# Nanobody variants against archaeal replication protein RepA

The target is replication protein RepA, from Archaea: MRYRSVEKDIVEIKEDDKRVSIVGTVVRKNTTKYSMIVDDGTGEIEVYTDTLFDIGNLVRVIGRIFKDDTSRLSINAEIVQDFSGFDVALYQKVRIMEGKL

The starting nanobody (VHH), numbered sequentially along its chain: EVQLVESGGGVVQPGGSLRLSCAASGFTFSTYGMYWYRQAAGIERELIAAIFPLGGTYYVDSVKGRFTISRDNSENTMYLQMNSLRAEDTGLYYCARDDDPLWESFYEDYFDSWGQGTLVTVSS

Backbone model:
């Protein structure tokens, strides 16, 4: 695992991105397949993890991009964090400030 | 062919109770998440309760403590017990099935199988 992942909106994720960080809401899960679908308002992506959260929870996911057998991009999660108390608008402001520094 | 048939709607006074049923056929009922939606006049239908294949439930805040979802897998039937009914509970109640077994889903985009609805009227 590198020291840093690239923070992205889901719509921006490309197959070359390797490792990403996203923040979104769990909108679907399947406990028998160890997967959930995360929606950040720009897109949806399937996240594979043994640390599943309930639908409706806001989560941060850090993990590796891969293509599944249908050529869809998915995340093999390394870290999934509960962000249910997190201010998404403030988070986006911090990302913009860091890019200027 | 998947079929879902709601029943148990009717006219009831505020504070009253009704029990809705959703009879299911054409699939392995026990492996699917099942959902109740409500549609009031002029409003998009809304998810009000769900029962998931592995036993979890969901309720929208406006019905918590008043409504209870349950299922009987031996009868292929889901139920909604509605207590302490209010005028704002008036609407057409639909049951729906998740398209995929063993998924829990928040968006109705994941459901192709819907009943015809049963009408609940809470007279003011």
């Amino acid at each position: 695992m590198r020291y840093r992942s690239v923070e992205k909106d889901i719509v921006e994720i490309k197959e070359d991105d390797k490792r990403v960080s996203i923040v979104g809401t769990v909108v679907r899960k399947n406990t028998t397949k160890y997967s959930m679908i995360v929606d950040d308002g720009t897109g949806e992506i399937e996240v594979y993890t043994d640390t599943l959260f309930d639908i409706g929870n806001l989560v941060r996911v850090i993990g590796r991009i891969f293509k599944d057998d249908t050529s869809r991009l998915s995340i093999n999660a390394e870290i999934v964090q509960d962000f249910s108390g997190f201010d998404v608008a403030l988070y986006q402001k911090v990302r913009i400030m860091e890019g200027k520094l | 062919e998947v079929q879902l048939v709601e029943s148990g709607g009717g006219v009831v006074q505020p504070g009253g109770s009704l029990r809705l049923s959703c009879a299911a056929s054409g699939f392995t009922f026990s492996t699917y998440g099942m959902y109740w939606y409500r549609q009031a006049a002029g409003i998009e239908r809304e998810l009000i309760a769900a029962i998931f294949p592995l036993g979890g439930t969901y309720y929208v805040d406006s019905v918590k403590g008043r409504f209870t979802i349950s299922r009987d897998n031996s009868e292929n039937t889901m139920y909604l017990q509605m207590n302490s009914l209010r005028a704002e509970d008036t609407g057409l109640y639909y049951c729906a099935r998740d398209d995929d077994p063993l998924w829990e889903s928040f968006y109705e985009d994941y459901f192709d199988s819907w009943g015809q609805g049963t009408l609940v009227t809470v007279s003011s």

All structures and effects described here are computational predictions of the interface, not measurements.

## 1. E104Q

With E104Q in CDR3, the nanobody is predicted to bind far more weakly. Its Glu104 lies against the target's Lys29, forming a salt bridge and a hydrogen bond between backbones. Glutamine has a similar shape but no charge, which suggests that an acid suits this spot beside a lysine. The variant cannot be placed reliably, however, so its contacts are unknown.

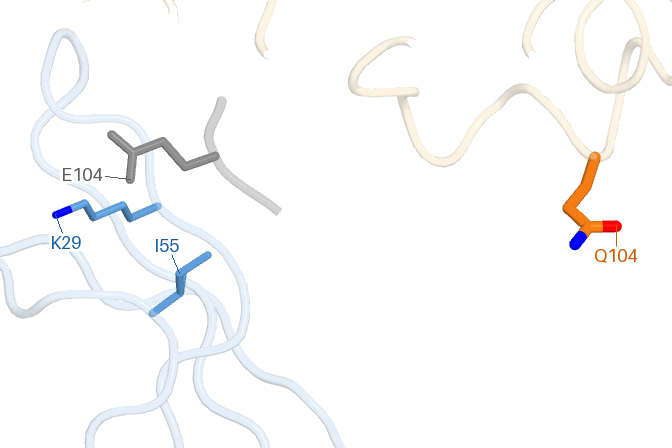
E104Q overlaid on the earlier design's pose, with the old side chain gray, the new one orange, and target residues Lys29 and Ile55 blue. In every panel, a dashed line is a polar contact in that particular model; the discussion ignores those that don't recur across predictions.

## 2. Y110N

The CDR3 change Y110N comes out far behind the starting design in the prediction. The binder's Tyr110 rests on the target's Arg28 and hydrogen bonds to its Glu44. Asparagine is probably too short to do both jobs, and no dependable binding position emerges.

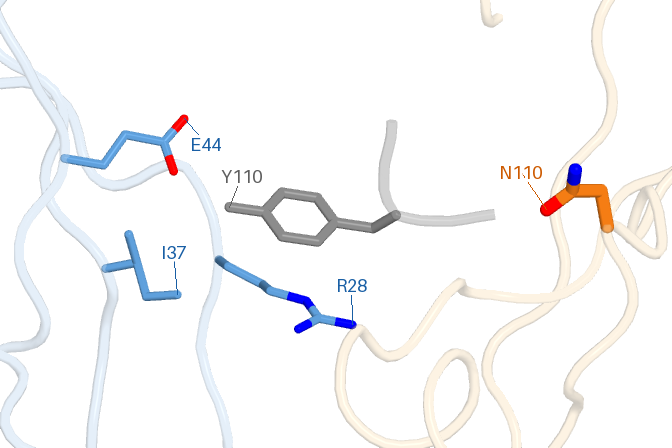
Y110N superimposed on the earlier pose, beside target residues Arg28, Ile37 and Glu44.

## 3. L102D, E104V, F106L

Together, L102D, E104V and F106L in CDR3 have a strongly negative predicted effect. In the starting binder, Leu102 only grazes target residues Lys29 to Thr32, Glu104 pairs with Lys29, and Phe106 covers Val27 and Ile55. The new complex is too uncertain to interpret. Losing the glutamate would fit variant 1, but the three changes cannot be separated here.

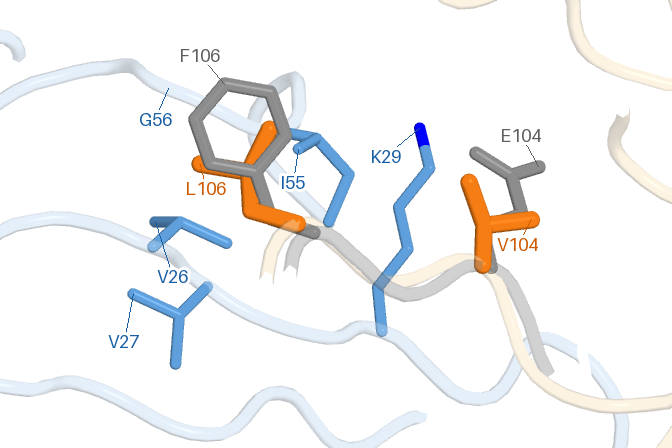
E104V and F106L with target residues Val26, Val27, Lys29, Ile55 and Gly56.

## 4. E104H, F106I, Y107V

Combining E104H, F106I and Y107V is predicted to impair binding severely. CDR3 gives up the acid facing the target's Lys29, both aromatic rings on its Val27, and the hydroxyl that bonds to its Asp39. Any of these losses could matter, and the variant's placement is too doubtful to show what the replacements do.

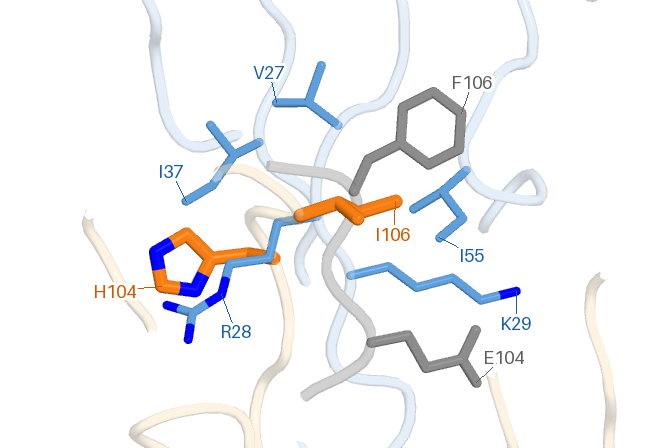
E104H and F106I laid over the earlier pose, with target residues Val27, Arg28, Lys29, Ile37 and Ile55.

## 5. F106L

On its own, F106L is predicted to improve binding, and this variant becomes the running best. Like phenylalanine, the binder's Leu106 sits against the target's Val27 and Ile55 and shares a backbone hydrogen bond with Val27. A smaller aliphatic side chain may fit this hydrophobic patch more comfortably, though the unchanged contacts do not explain the gain. Variant 3's setback therefore seems to require one or both of its other changes.

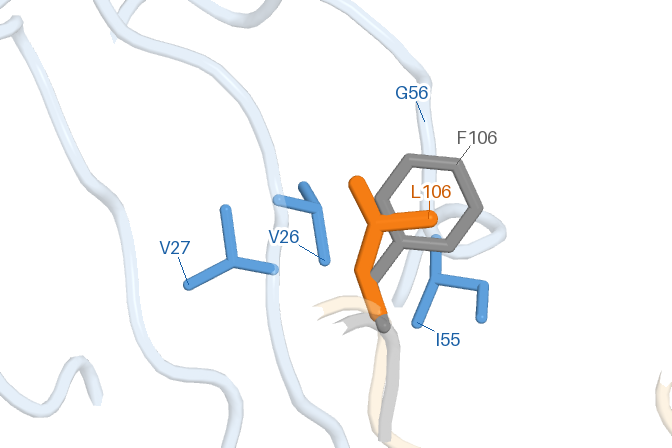
F106L among target residues Val26, Val27, Ile55 and Gly56.

## 6. D100L

Adding D100L in CDR3 puts the design far behind the running best in the prediction. The binder's Asp100, salt-bridged to the target's Arg28 at the start, only brushes it in the running best. With leucine, the binding arrangement is unresolved. So light a contact hardly explains the loss, although a negative charge near arginine may help even without close pairing.

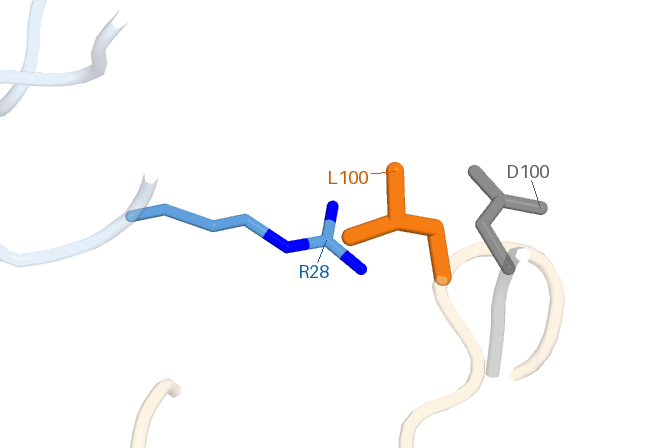
D100L overlaid on the earlier pose, next to the target's Arg28.

## 7. D109K

The variant carrying D109K, a charge reversal in CDR3, is predicted to bind more tightly. The binder's Asp109 has no consistent partner on the target, whereas Lys109 forms a salt bridge with the target's Glu44, a plausible source of the gain. Elsewhere, the binder's Glu104 gains contact with the target's Ile55, while its Phe52 in CDR2 loses it. Glu104 also gives up its salt bridge to Lys29, so that bond alone is unlikely to explain the glutamate's value. The running best now carries F106L and D109K.

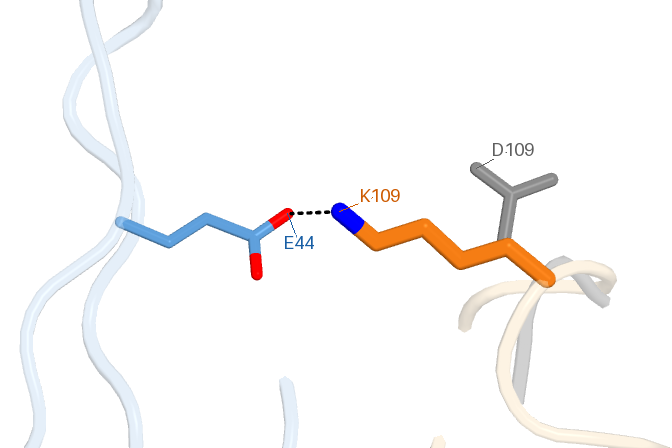
D109K and the target's Glu44.

## 8. W103D, E104Q, L106N

The predicted effect of W103D, E104Q and L106N is sharply negative. In the running best, Trp103 spreads across target residues Arg28, Lys29 and Asn30, Glu104 meets Lys29 and Ile55, and Leu106 covers Val27 and Ile55. The variant finds no convincing position. Making two hydrophobic side chains polar probably costs packing, but E104Q is already unfavorable alone in variant 1, so each change's share is unclear.

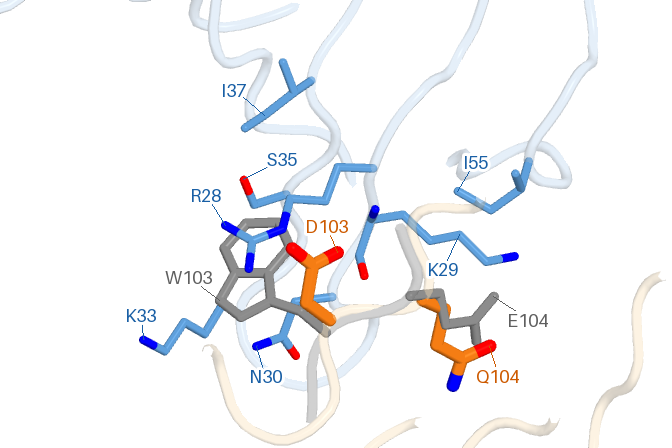
W103D and E104Q on the earlier pose, with target residues Arg28, Lys29, Asn30, Lys33, Ser35, Ile37 and Ile55.

## 9. L54T, D98W, L106S

L54T in CDR2, with D98W and L106S in CDR3, is predicted to weaken binding greatly. The binder's Leu54 only skims the target's Thr32, but Asp98 forms a salt bridge with Arg28, and Leu106 lies on Val27 and Ile55. Removing a charge pair and a hydrophobic contact together is a likely cause, though no trustworthy geometry is available to check.

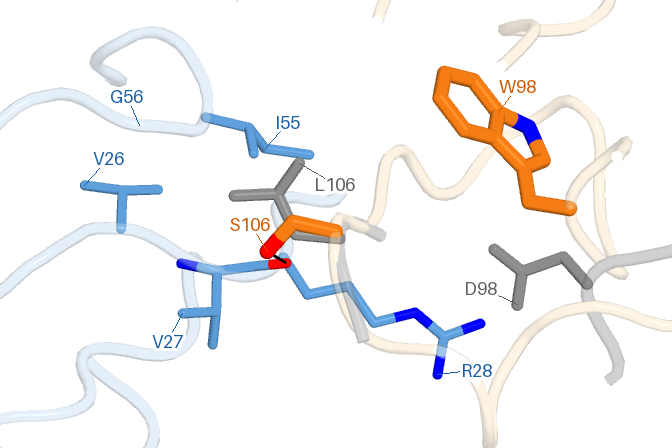
L106S and D98W with target residues Val26, Val27, Arg28, Ile55 and Gly56.

## 10. S105A, L106R, Y107F

A variant with S105A, L106R and Y107F falls far behind in the prediction. It removes two CDR3 hydroxyls: that of Ser105, which hydrogen bonds to the target's Arg28, and that of Tyr107, which bonds to the target's Asp39. It also puts a charge where Leu106 meets the hydrophobic patch. Each could contribute, and how this binder would sit remains uncertain.

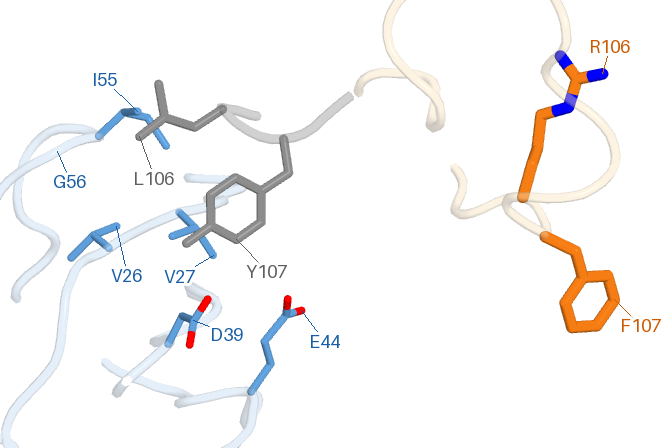
Y107F and L106R superimposed on the earlier pose, with target residues Val26, Val27, Asp39, Glu44, Ile55 and Gly56.

## 11. Y110I

Y110I is predicted to impair binding heavily. Isoleucine offers hydrophobic bulk, but it lacks the flat ring and hydroxyl of the binder's Tyr110, which lies on the target's Arg28 and bonds to its Glu44. As with asparagine, the complex has no reliable arrangement. The two results suggest that this position needs tyrosine's combination of reach, ring and hydrogen bonding.

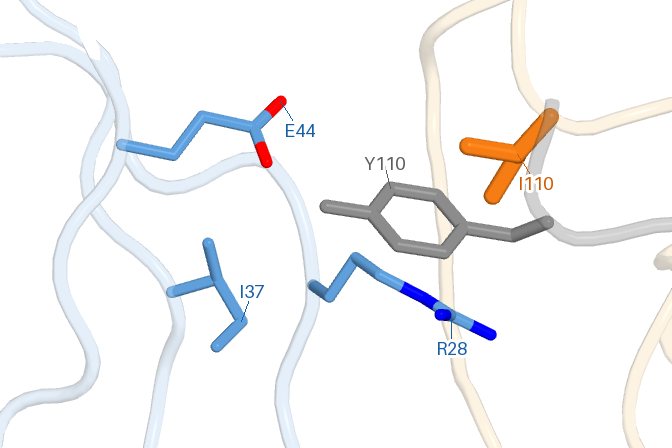
Y110I near target residues Arg28, Ile37 and Glu44.

## 12. D99K, L102G, F111I

With D99K, L102G and F111I in CDR3, the design comes out ahead in the prediction, and all three changes join the running best. The binder's Gly102 makes a backbone hydrogen bond to the target's Asn30, which leucine only grazes. Lys99 replaces a salt bridge to the target's Arg28 with a nearby like charge, normally a cost. Neither residue at binder position 111 has a lasting target contact.

Elsewhere, the binder's Asp100 regains its salt bridge with Arg28, and Trp103 extends onto the target's Met36 and Glu46. In exchange, Glu104 leaves the target's Ile55, Leu106 loses its backbone bond to Val27, and Tyr107 loses its bond to Asp39. Glycine's flexibility may let the loop settle differently, but no variant isolates its contribution.

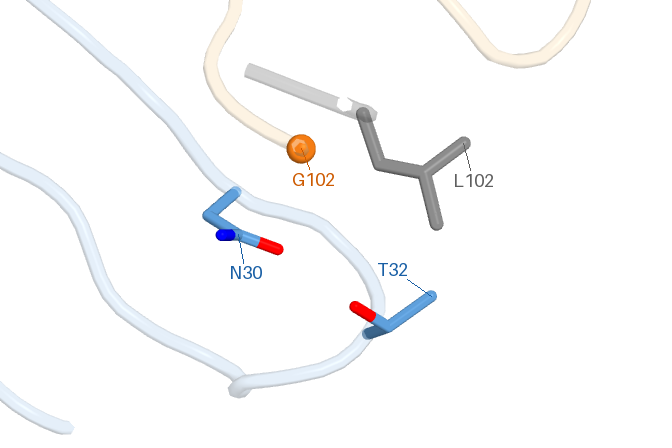
L102G with target residues Asn30 and Thr32.

## 13. L54R

The predicted effect of L54R in CDR2 is about neutral. The binder's Leu54 lightly touches the target's Thr31 and Thr32, and arginine adds a hydrogen bond to Thr32. That bond may merely repay the cost of taking a flexible, charged side chain away from water. The running best keeps leucine.

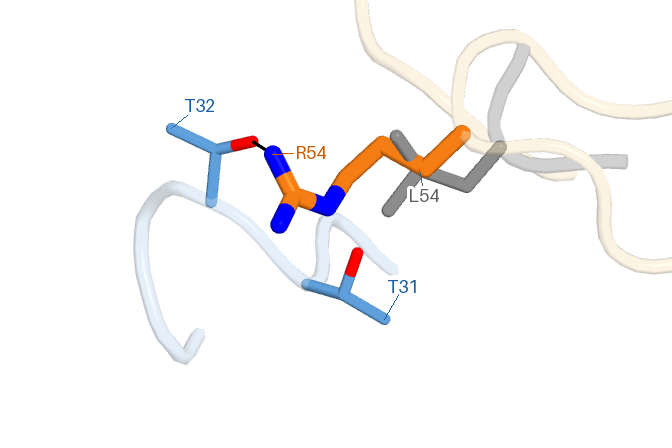
L54R beside target residues Thr31 and Thr32.

## 14. S105Y

With S105Y, the nanobody is predicted to bind much more weakly. Its small Ser105 hydrogen bonds to the target's Arg28 from the middle of the contacting stretch of CDR3. Tyrosine carries its hydroxyl much farther out and may crowd the site, although the variant's position is too uncertain to confirm this.

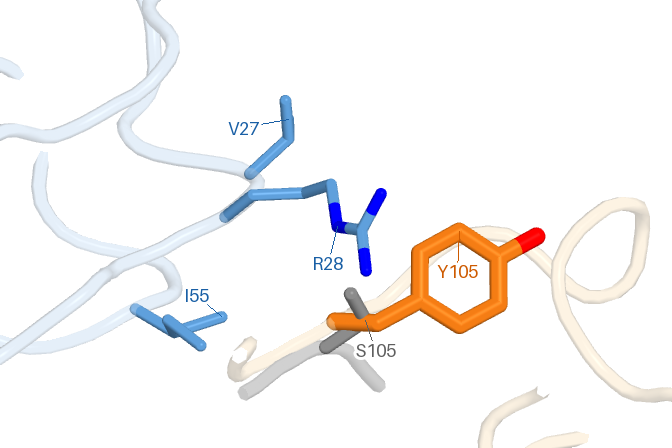
S105Y with target residues Val27, Arg28 and Ile55.

## 15. W103Y, E104D, Y107R

W103Y, E104D and Y107R together come out far behind in the prediction. The binder's Trp103 spans target residues Arg28, Lys29, Asn30, Lys33, Ser35, Met36, Ile37 and Glu46. Tyrosine rests only on Arg28 and Asn30, with a hydrogen bond to Lys33. Asp104 keeps glutamate's contacts with the target's Lys29 and adds Ile55, while Arg107 stays on Val27 and trades Ile55 for a salt bridge with Asp39. The new polar bonds may not make up for tryptophan's broad coverage, but no single change can be blamed.

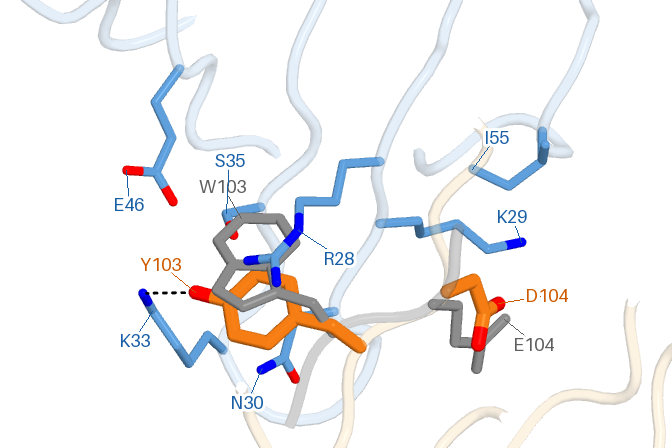
W103Y and E104D with target residues Arg28, Lys29, Asn30, Lys33, Ser35, Glu46 and Ile55.

## 16. E104W

E104W has a large negative predicted effect. The binder's Trp104 keeps the backbone bond to the target's Lys29 but leans on Ile55 instead of the lysine. Nearby, Leu106 recovers its packing and backbone bond with the target's Val27, and Tyr107 bonds to Asp39 again while leaving Ile55. Gly102 loses its bond to the target's Asn30, and Trp103 loses Met36. Alongside E104Q, this suggests that glutamate suits the surroundings of Lys29 even without a direct salt bridge.

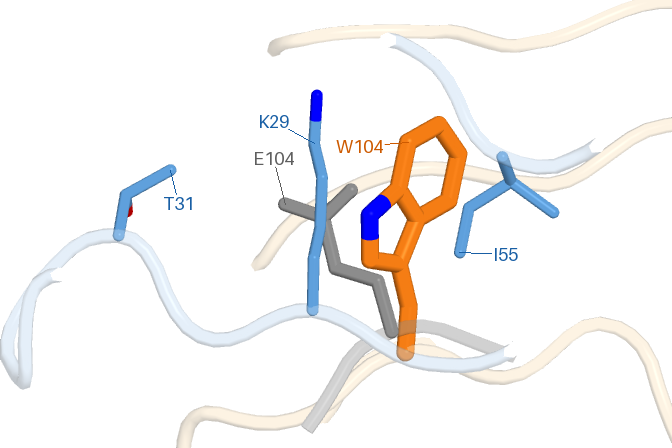
E104W among target residues Lys29, Thr31 and Ile55.

## 17. S105H

S105H is predicted to impair binding greatly and is not carried forward. The binder's His105 lies against the target's Arg28 but lacks serine's hydrogen bond to it. Since tyrosine also fares poorly, the position appears to favor a small hydrogen-bonding side chain over a ring.

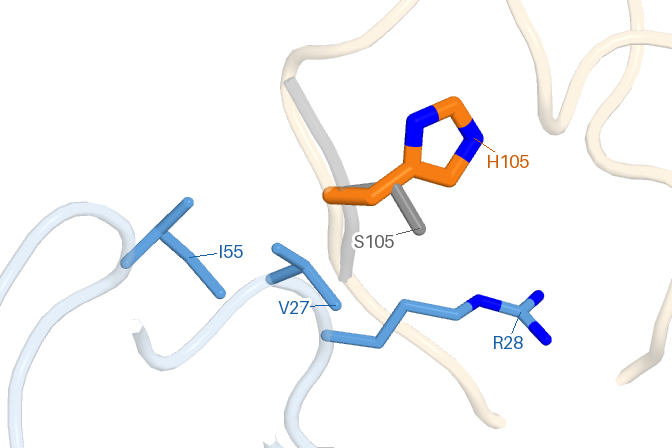
S105H beside target residues Val27, Arg28 and Ile55.

## The overall best design

Variant 12 is the overall best and is predicted to bind far more tightly than the start, with a confidently modelled interface. It carries D99K, L102G, F106L, D109K and F111I.

Its sequence is: EVQLVESGGGVVQPGGSLRLSCAASGFTFSTYGMYWYRQAAGIERELIAAIFPLGGTYYVDSVKGRFTISRDNSENTMYLQMNSLRAEDTGLYYCARDKDPGWESLYEKYIDSWGQGTLVTVSS

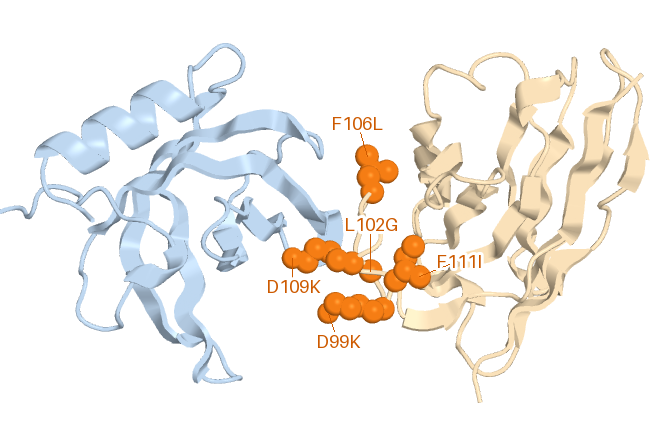
The whole final complex, with the target pale blue, the binder pale orange, and side chains that differ from the start as orange spheres.

## What this target wants from a binder

The predictions favor a CDR3 that lies along the target's strand from Val27 to Asn30 and surrounds Arg28. The binder meets that arginine with acids at 98 and 100, a small hydrogen-bonding serine at 105, and aromatic rings at 103 and 110. Trp103 provides the broadest coverage, and Tyr110 also bonds to the target's Glu44.

Around this core, the favored binder residues are glutamate at 104 beside the target's Lys29, lysine at 109 facing Glu44, and leucine at 106, which joins Tyr107 over the hydrophobic patch of Val27 and Ile55. Glycine at 102 is supported only as part of a combination, and the evidence for Asp98, Trp103 and Tyr107 likewise comes from contacts and combined changes.

The predictions argue against replacing the acids at 100 or 104 with neutral residues, putting a ring at 105, or shortening Tyr110. They also disfavor combinations that shrink Trp103 or make position 106 polar, and an added hydrogen bond or salt bridge does not guarantee tighter predicted binding.